# Designing a minibinder against a bacterial thioesterase domain

The target is a thioesterase domain-containing protein from Alphaproteobacteria, and the sequence here may be just one domain of it.

Target sequence: MSDAAEIRMDAGALNAFLHRAFPEVDPEQMPQVLEVEAGRALLKLPYASRQLRPGGVISGPTMMSLADTAAYAMILARIGEVALSVTTSLNIHFLRGCKPGDLYAEATLLKLGRRIATVDVLMWTQGRERAAAKATVAYAIP

The site combines a strand running from V86 to F94, a neighboring helix bearing G60, P61, M64 and D68, and loops carrying R53, V57 and R96.

Starting binder, 64 residues: NEFEEAERAFNEAMDTAFELADEAFDELFEDDDDDVSVEVTIRLTKGKDGEPVYVVSVRRRRRR

Here is the predicted structure of the unmutated complex.
Amino acid sequence: MSDAAEIRMDAGALNAFLHRAFPEVDPEQMPQVLEVEAGRALLKLPYASRQLRPGGVISGPTMMSLADTAAYAMILARIGEVALSVTTSLNIHFLRGCKPGDLYAEATLLKLGRRIATVDVLMWTQGRERAAAKATVAYAIP
Amino acid sequence: NEFEEAERAFNEAMDTAFELADEAFDELFEDDDDDVSVEVTIRLTKGKDGEPVYVVSVRRRRRR
Repeated sequence: MSDAAEIRMDAGALNAFLHRAFPEVDPEQMPQVLEVEAGRALLKLPYASRQLRPGGVISGPTMMSLADTAAYAMILARIGEVALSVTTSLNIHFLRGCKPGDLYAEATLLKLGRRIATVDVLMWTQGRERAAAKATVAYAIP
Repeated sequence: NEFEEAERAFNEAMDTAFELADEAFDELFEDDDDDVSVEVTIRLTKGKDGEPVYVVSVRRRRRR
């Protein structure tokens, strides 16, 4: 039985890394890692009105950026703070208008290979059952 | 190196996808959300000389 399912970075370590990696972002507006497990991470992007597009829903760019961050955090949780992972693909389905609120992102590790990691990210403000978007993100690992 | 080049290319592709996603959201907001969704894909490929190139696509999905 493989023992590869250990966490190398917990939520605190991931949050500290994100603050170091994006020093110009207001800490209160950084995505926050809430939960970390070997195959799952939960993040929250605190609501801010600048996230809205005309029409009063959270914008696509906000959700795409959070999906990328959530997938990256999930991968780092498993392999540690490593330099340079290259996104090889991002596919996102916008399912409905995303009503204003704290935006949750649940990353699920689909595969962690030696050279490629694949992560699903589900995002919502109105409960997981009414998700606003679902993304699949793949990364090349050095 | 190729990874550094790919990172720069991805950031440019993300900017393009952000602009396309905004336009597609106008369509999503106009229709009832039950029948419409928008799919955005950014995928790394290689150009003819082996350089990293990202392809961006946006599809509006409508069920009738």

The binder lays a long helix across this surface and pairs its first strand with the target's strand through backbone hydrogen bonds. Each design adds substitutions to the best one so far, the incumbent, and is compared with it. All structures and binding outcomes here come from calculation rather than experiment.

## E4R, V36L, S37G and I42S

Binder I42 makes a backbone hydrogen bond to target L90. V36 and S37 only brush the target around L95, and E4 has no lasting contact.

Predicted affinity is lower, so the starting design remains the incumbent. S42 keeps the backbone bond, and the other new residues add no firm contact. The contacts leave the drop unexplained, though glycine and serine may make the strand less stable.

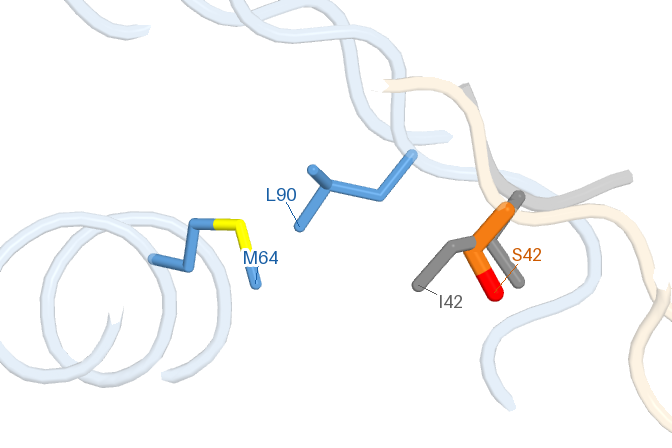
I42S near target M64 and L90, with the old side chain gray, the new one orange and target residues blue. Dashes in these pictures mark polar contacts in a single prediction; a bond that most other predictions lack is treated as absent in the text.

## F10Y, V38I and L44E

F10 in the binder's helix rests on target T87. On the binder's strand, V38 and L44 pack against and pair with target F94 and T88, respectively.

The set is predicted to be neutral and is not kept. Y10 also reaches target D68, while I38 and E44 retain their partners. Preserving the aromatic ring and the strand pairing may be why little changes.

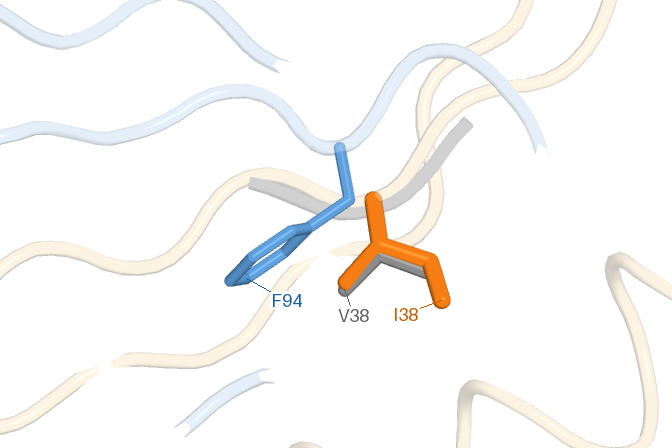
V38I beside target F94.

## F29L and V36L

Binder F29, late in the helix, lies against target G55. V36, in the following loop, grazes target L95.

Computed binding goes up sharply, and this design becomes the incumbent. L29 packs on target V57 instead of G55, and binder D34 gains a salt bridge to target R96. Leucine may fit this loop better than a rigid ring does. L36 still makes only glancing contact, which points toward F29L, but neither substitution is isolated.

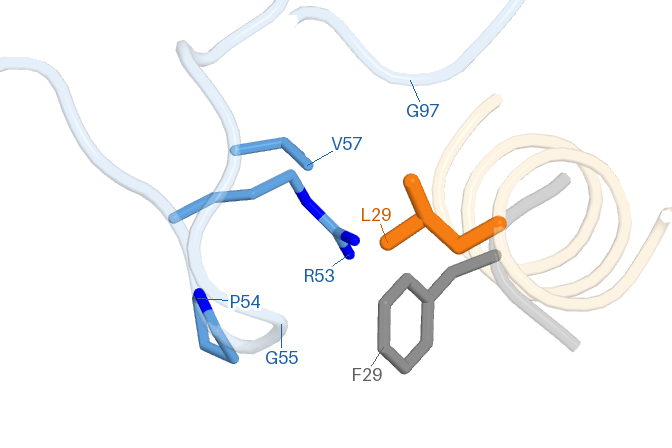
F29L among target R53, P54, G55, V57 and G97.

## F18M and R43S

Binder F18 covers P61 and M64 on the target's helix. R43, on the binder's strand, hardly meets target T88 and S89.

Predicted affinity is about the same, and the incumbent stays. M18 keeps both partners and extends to target G60 and F94, while S43 remains peripheral. Binder F25 loses target G60 and the D34 salt bridge disappears, so gains and losses may cancel.

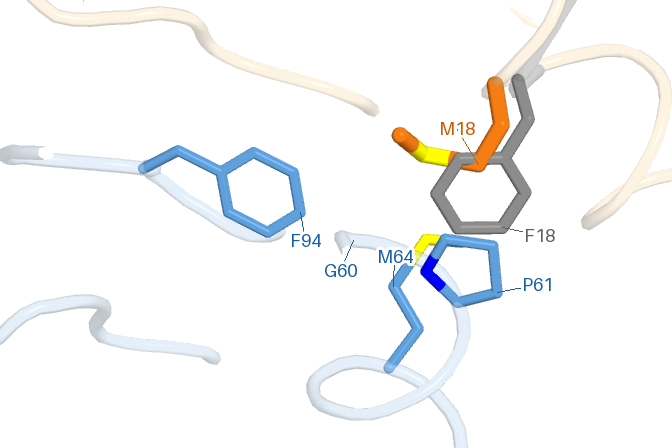
F18M with target G60, P61, M64 and F94.

## F3M, A6I and S37T

At the start of the binder's helix, F3 and A6 both sit on target V86. S37, on the first strand, contacts target L95.

The combination is predicted to be beneficial and becomes the incumbent. M3 reaches target L84 as well as V86, I6 stays on V86, and T37 shifts to target H93. Binder F10 picks up target D68. Fuller coverage of the hydrophobic patch could help, as could threonine's preference for strands, but their effects cannot be separated.

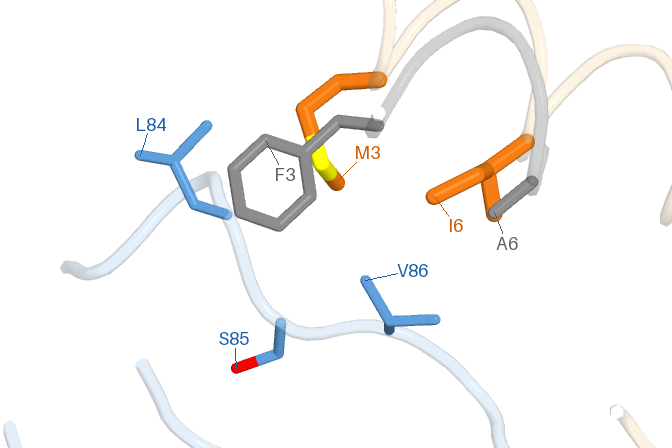
F3M and A6I near target L84, S85 and V86.

## D34W, T37F and T41F

Binder loop residue D34 forms the salt bridge with target R96. Along the strand, T37 touches target H93 and T41 hydrogen-bonds to target N91.

These substitutions are expected to reduce affinity greatly and are dropped. W34 lies on target L95 and R96, F37 on H93 and L95, and F41 on N91. The rings find surfaces to touch, but that probably fails to repay the lost salt bridge and hydrogen bond.

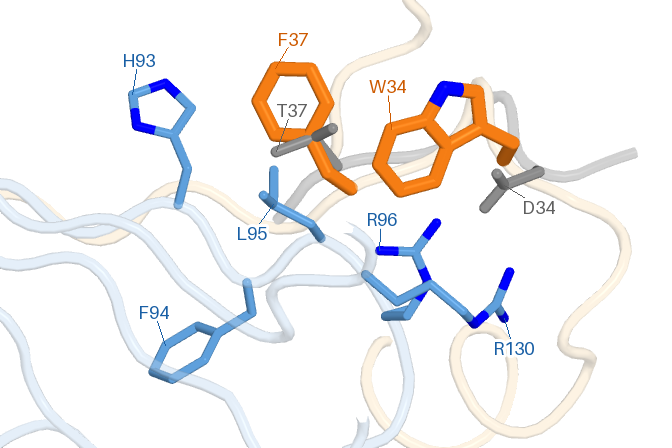
T37F and D34W with target H93, F94, L95, R96 and R130.

## F25W, T37H, E39Q and R43S

F25 in the binder's helix packs among target R53, G60 and F94. On the strand, T37 touches target H93, E39 contacts H93 and hydrogen-bonds to N91, and R43 skims T88 and S89.

The design ranks far lower, leaving the incumbent in place. W25 and Q39 keep their partners, S43 stays marginal, and H37 even adds a hydrogen bond to target H93. These contacts do not account for the loss, although tryptophan may be too bulky for its space.

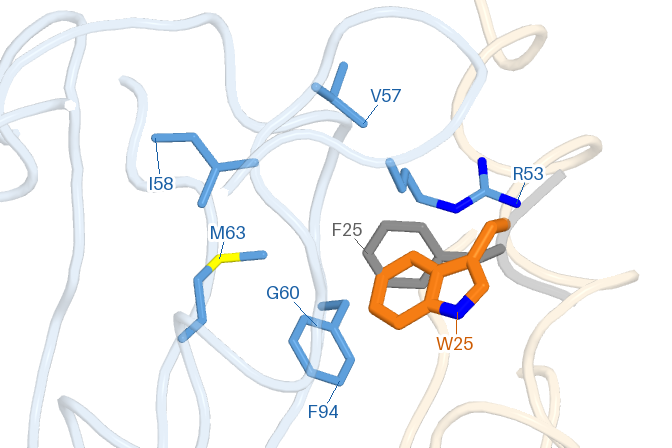
F25W among target R53, V57, I58, G60, M63 and F94.

## L28G, D34M, L36N and Y54L

Binder L28 packs from the helix onto target F94 and R96. In the loop, D34 pairs with R96 and L36 brushes F94 and L95. Y54, on the binder's second strand, hydrogen-bonds to the backbone of target T87.

Computed binding goes down steeply, and the set is discarded. G28, M34 and L54 all lose steady contact, while N36 only grazes target L95. Giving up packing, a salt bridge and a hydrogen bond together probably weakens both ends of the interface.

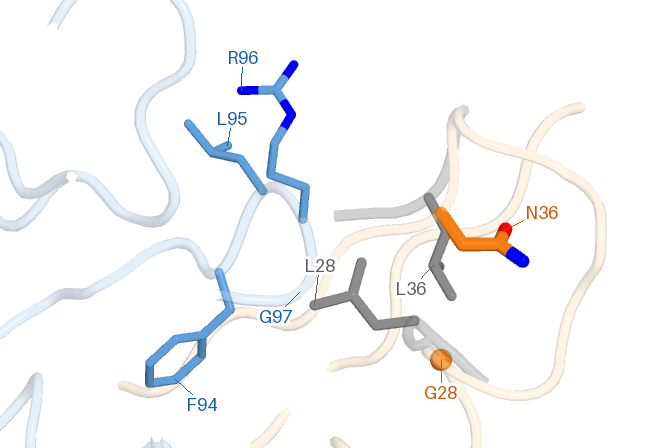
L28G and L36N near target F94, L95, R96 and G97.

## A17G, F25I, R43E and Y54F

Binder F25 sits against target R53, G60 and F94, and Y54 bonds to the target's T87 backbone. A17 in the helix only just reaches target M64, and R43 is similarly loose against T88 and S89.

Predicted affinity is higher, making this the new incumbent. I25 keeps target R53 and F94, and F54 trades the hydrogen bond for packing on T88. G17 and E43 remain marginal. Elsewhere, binder M3, F10 and F18 gain packing on target P142, L90 and M64, respectively. The smaller residues may let the helix settle more closely, though no single substitution can take the credit.

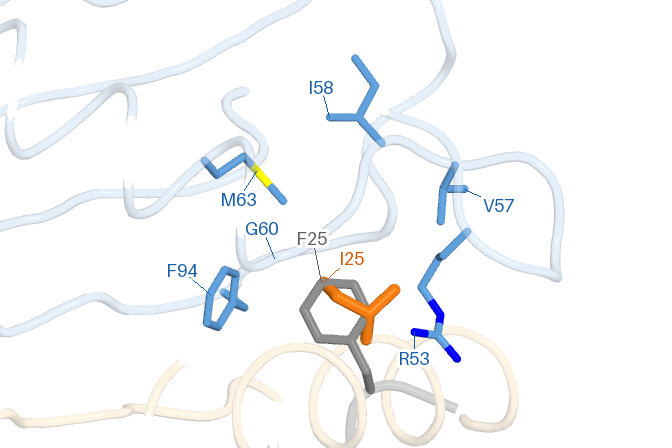
F25I among target R53, V57, I58, G60, M63 and F94.

## V38L, E39Y, V40W and R64V

Binder V38 and V40 pair with the backbone of target F94 and I92, and V40 also packs on F94. E39 hydrogen-bonds to target N91. The binder's terminal R64 has no stable contact.

The set is predicted to be strongly deleterious and is not kept. The backbone bonds survive, V64 stays free, and W40 spreads across target M64, L90, I92 and F94. However, Y39 loses target N91 and binder F10 loses L90. The large indole may crowd the space between the binder's helix and strand.

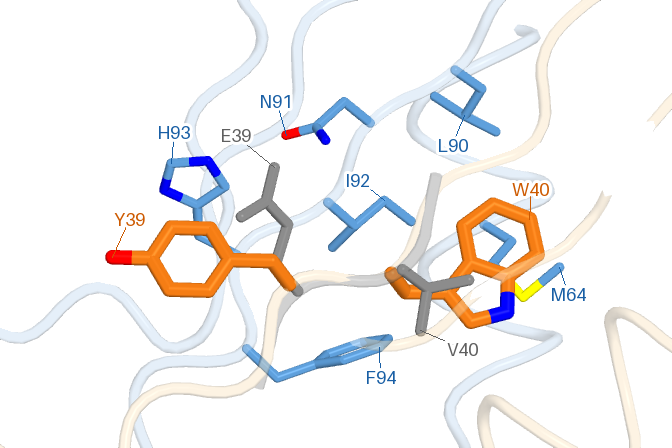
V40W and E39Y with target M64 and L90 through F94.

## D26A, T41S and R61F

D26 in the binder's helix forms a salt bridge with target R53, and T41 hydrogen-bonds to target N91. Binder R61, on the second strand, has no regular partner.

Computed binding is essentially unchanged, so the incumbent holds. S41 keeps the hydrogen bond through its hydroxyl, and F61 merely brushes target H93. A26 gives up the salt bridge, which may be tolerable because binder D22 also offers R53 a negative charge.

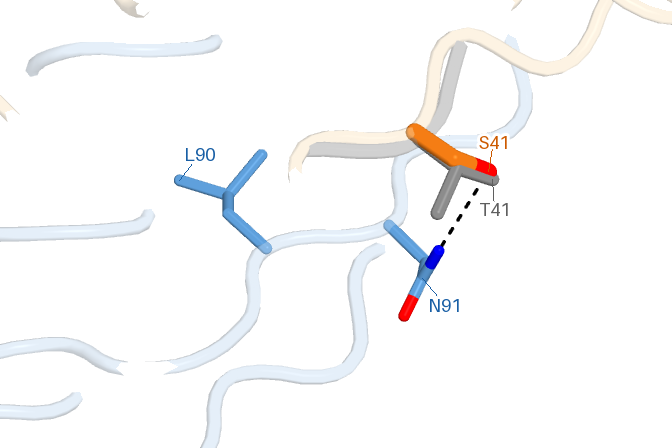
T41S beside target L90 and N91.

## I6T, M14E, A21V and L36M

Along the binder's helix, I6 packs on target V86, M14 on M64, and A21 on G60 and F94. Loop residue L36 grazes target L95.

Predicted affinity is much lower, and the substitutions are dropped. E14 no longer packs on target M64 and brings a negative charge close to target D68, making repulsion a plausible cause. V21 adds contact with M64 but may be a tight fit. T6 and M36 keep their partners.

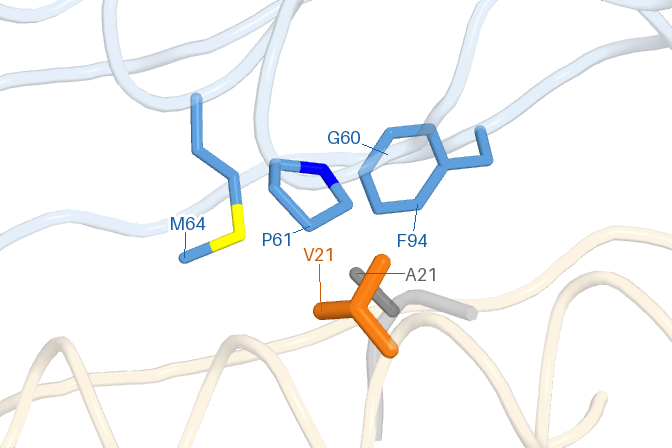
A21V with target G60, P61, M64 and F94.

## F10H, D22Q, I42L and F54M

Binder F10 packs on target T87 and L90, and F54 on T88. D22 touches target P61 and forms a salt bridge with R53, while I42 pairs with the L90 backbone.

This design ranks much lower and is set aside. H10 and M54 barely reach the target. Q22 exchanges the salt bridge for a hydrogen bond to the target's G60 backbone, and L42 adds packing on M64. Binder M3 and A21 also lose contacts. The lost aromatic packing and charge pairing likely outweigh the additions.

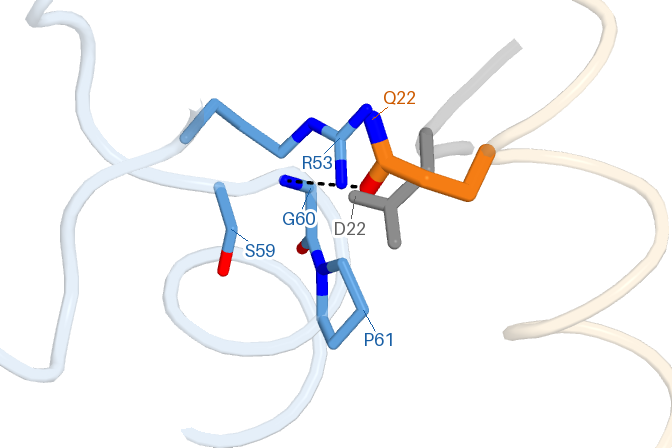
D22Q near target R53, S59, G60 and P61.

## L36G, V38I and F54Y

Binder L36 lightly touches target L95, V38 pairs with the F94 backbone, and F54 rests on T88.

The substitutions are expected to reduce affinity substantially, and the incumbent stands. G36 still grazes target L95, I38 adds packing on F94, and Y54 regains the bond to T87. Binder D32 finds salt bridges to target R96 and R130, but M3, A21 and V40 lose packing. V38I appeared earlier in a neutral design, so suspicion leans toward a looser glycine loop or the restored tyrosine.

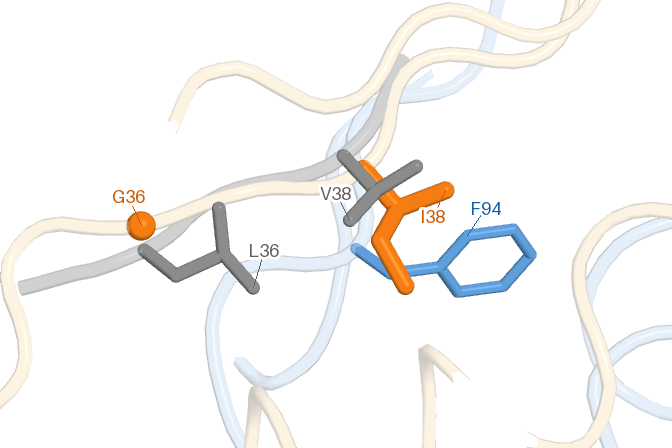
V38I and L36G, shown with target F94.

## F18M and T41S

Binder F18 lies over target P61 and M64, and T41 hydrogen-bonds to target N91.

The pair is predicted to be neutral and is not carried forward. M18 and S41 keep the same partners. Both also appeared in earlier neutral designs, suggesting that hydrophobic bulk at 18 and a hydroxyl at 41 are enough.

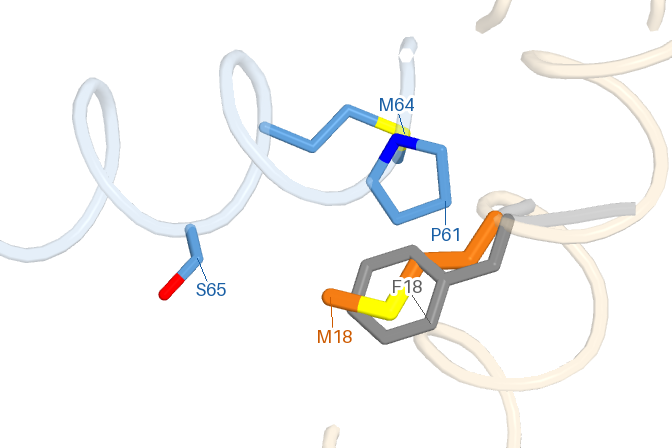
F18M near target P61, M64 and S65.

## V40M and L44N

On the binder's strand, V40 packs on target F94 and L44 on T88, and they make backbone bonds to I92 and T88, respectively.

Computed binding goes down markedly, and the incumbent stays. Both backbone bonds persist, but M40 moves from target F94 to M64 and I92, and N44 no longer packs on T88. Strand pairing alone seems insufficient. The earlier E44 kept that packing in a neutral design, so polarity at 44 is unlikely to be the whole explanation.

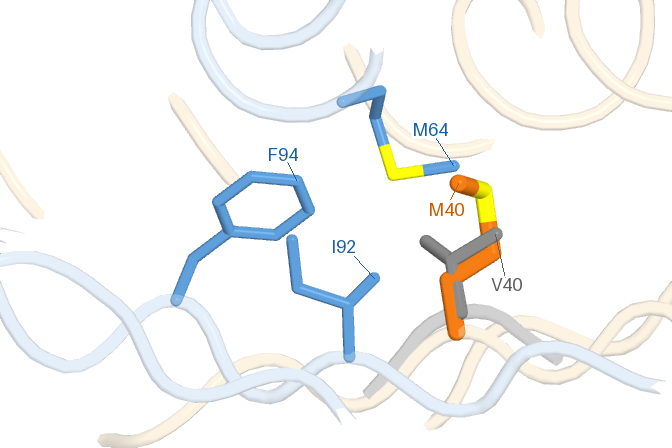
V40M with target M64, I92 and F94.

## The best design and what the target wants

The best design carries F3M, A6I, A17G, F25I, F29L, V36L, S37T, R43E and Y54F. It ranks far higher than the start, and its interface is predicted with confidence.

Final sequence: NEMEEIERAFNEAMDTGFELADEAIDELLEDDDDDLTVEVTIELTKGKDGEPVFVVSVRRRRRR

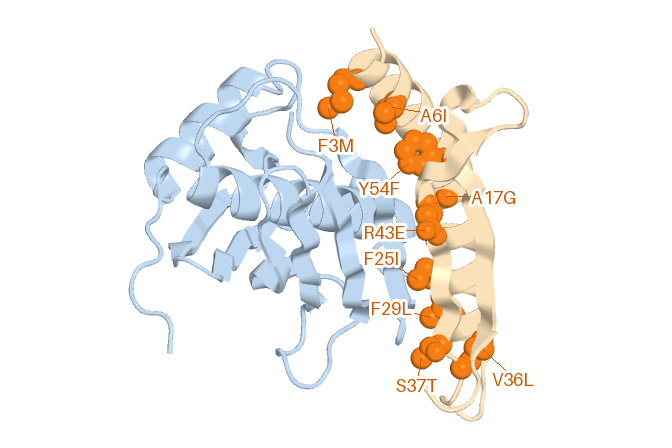
The final complex, with the target pale blue, the binder pale orange and side chains that differ from the start as orange spheres.

Because substitutions came in groups, preferences at single positions are inferences. The predictions favor a hydrophobic helix face: binder M3 and I6 over target V86, an aromatic residue at 10 by T87, methionine at 14 on M64, and phenylalanine or methionine at 18 on P61 and M64. Farther along, they favor a small A21 and aliphatic I25 and L28 around target F94, with L29 on V57. An acidic residue at binder 22 suits target R53, while the one at 26 appears dispensable.

On the strand, the predictions favor backbone pairing through binder 38, 40, 42 and 44, with a compact valine at 40 against target F94. They also favor hydrogen-bonding side chains at 39 and 41 for target N91, and packing from 44 and F54 on target T88.

The changes to avoid are those seen in designs with lower predicted affinity: tryptophan at binder 25, larger residues at 40, aromatics replacing the polar strand residues, glycine at 28, 36 or 37, and a negative charge at 14 beside target D68.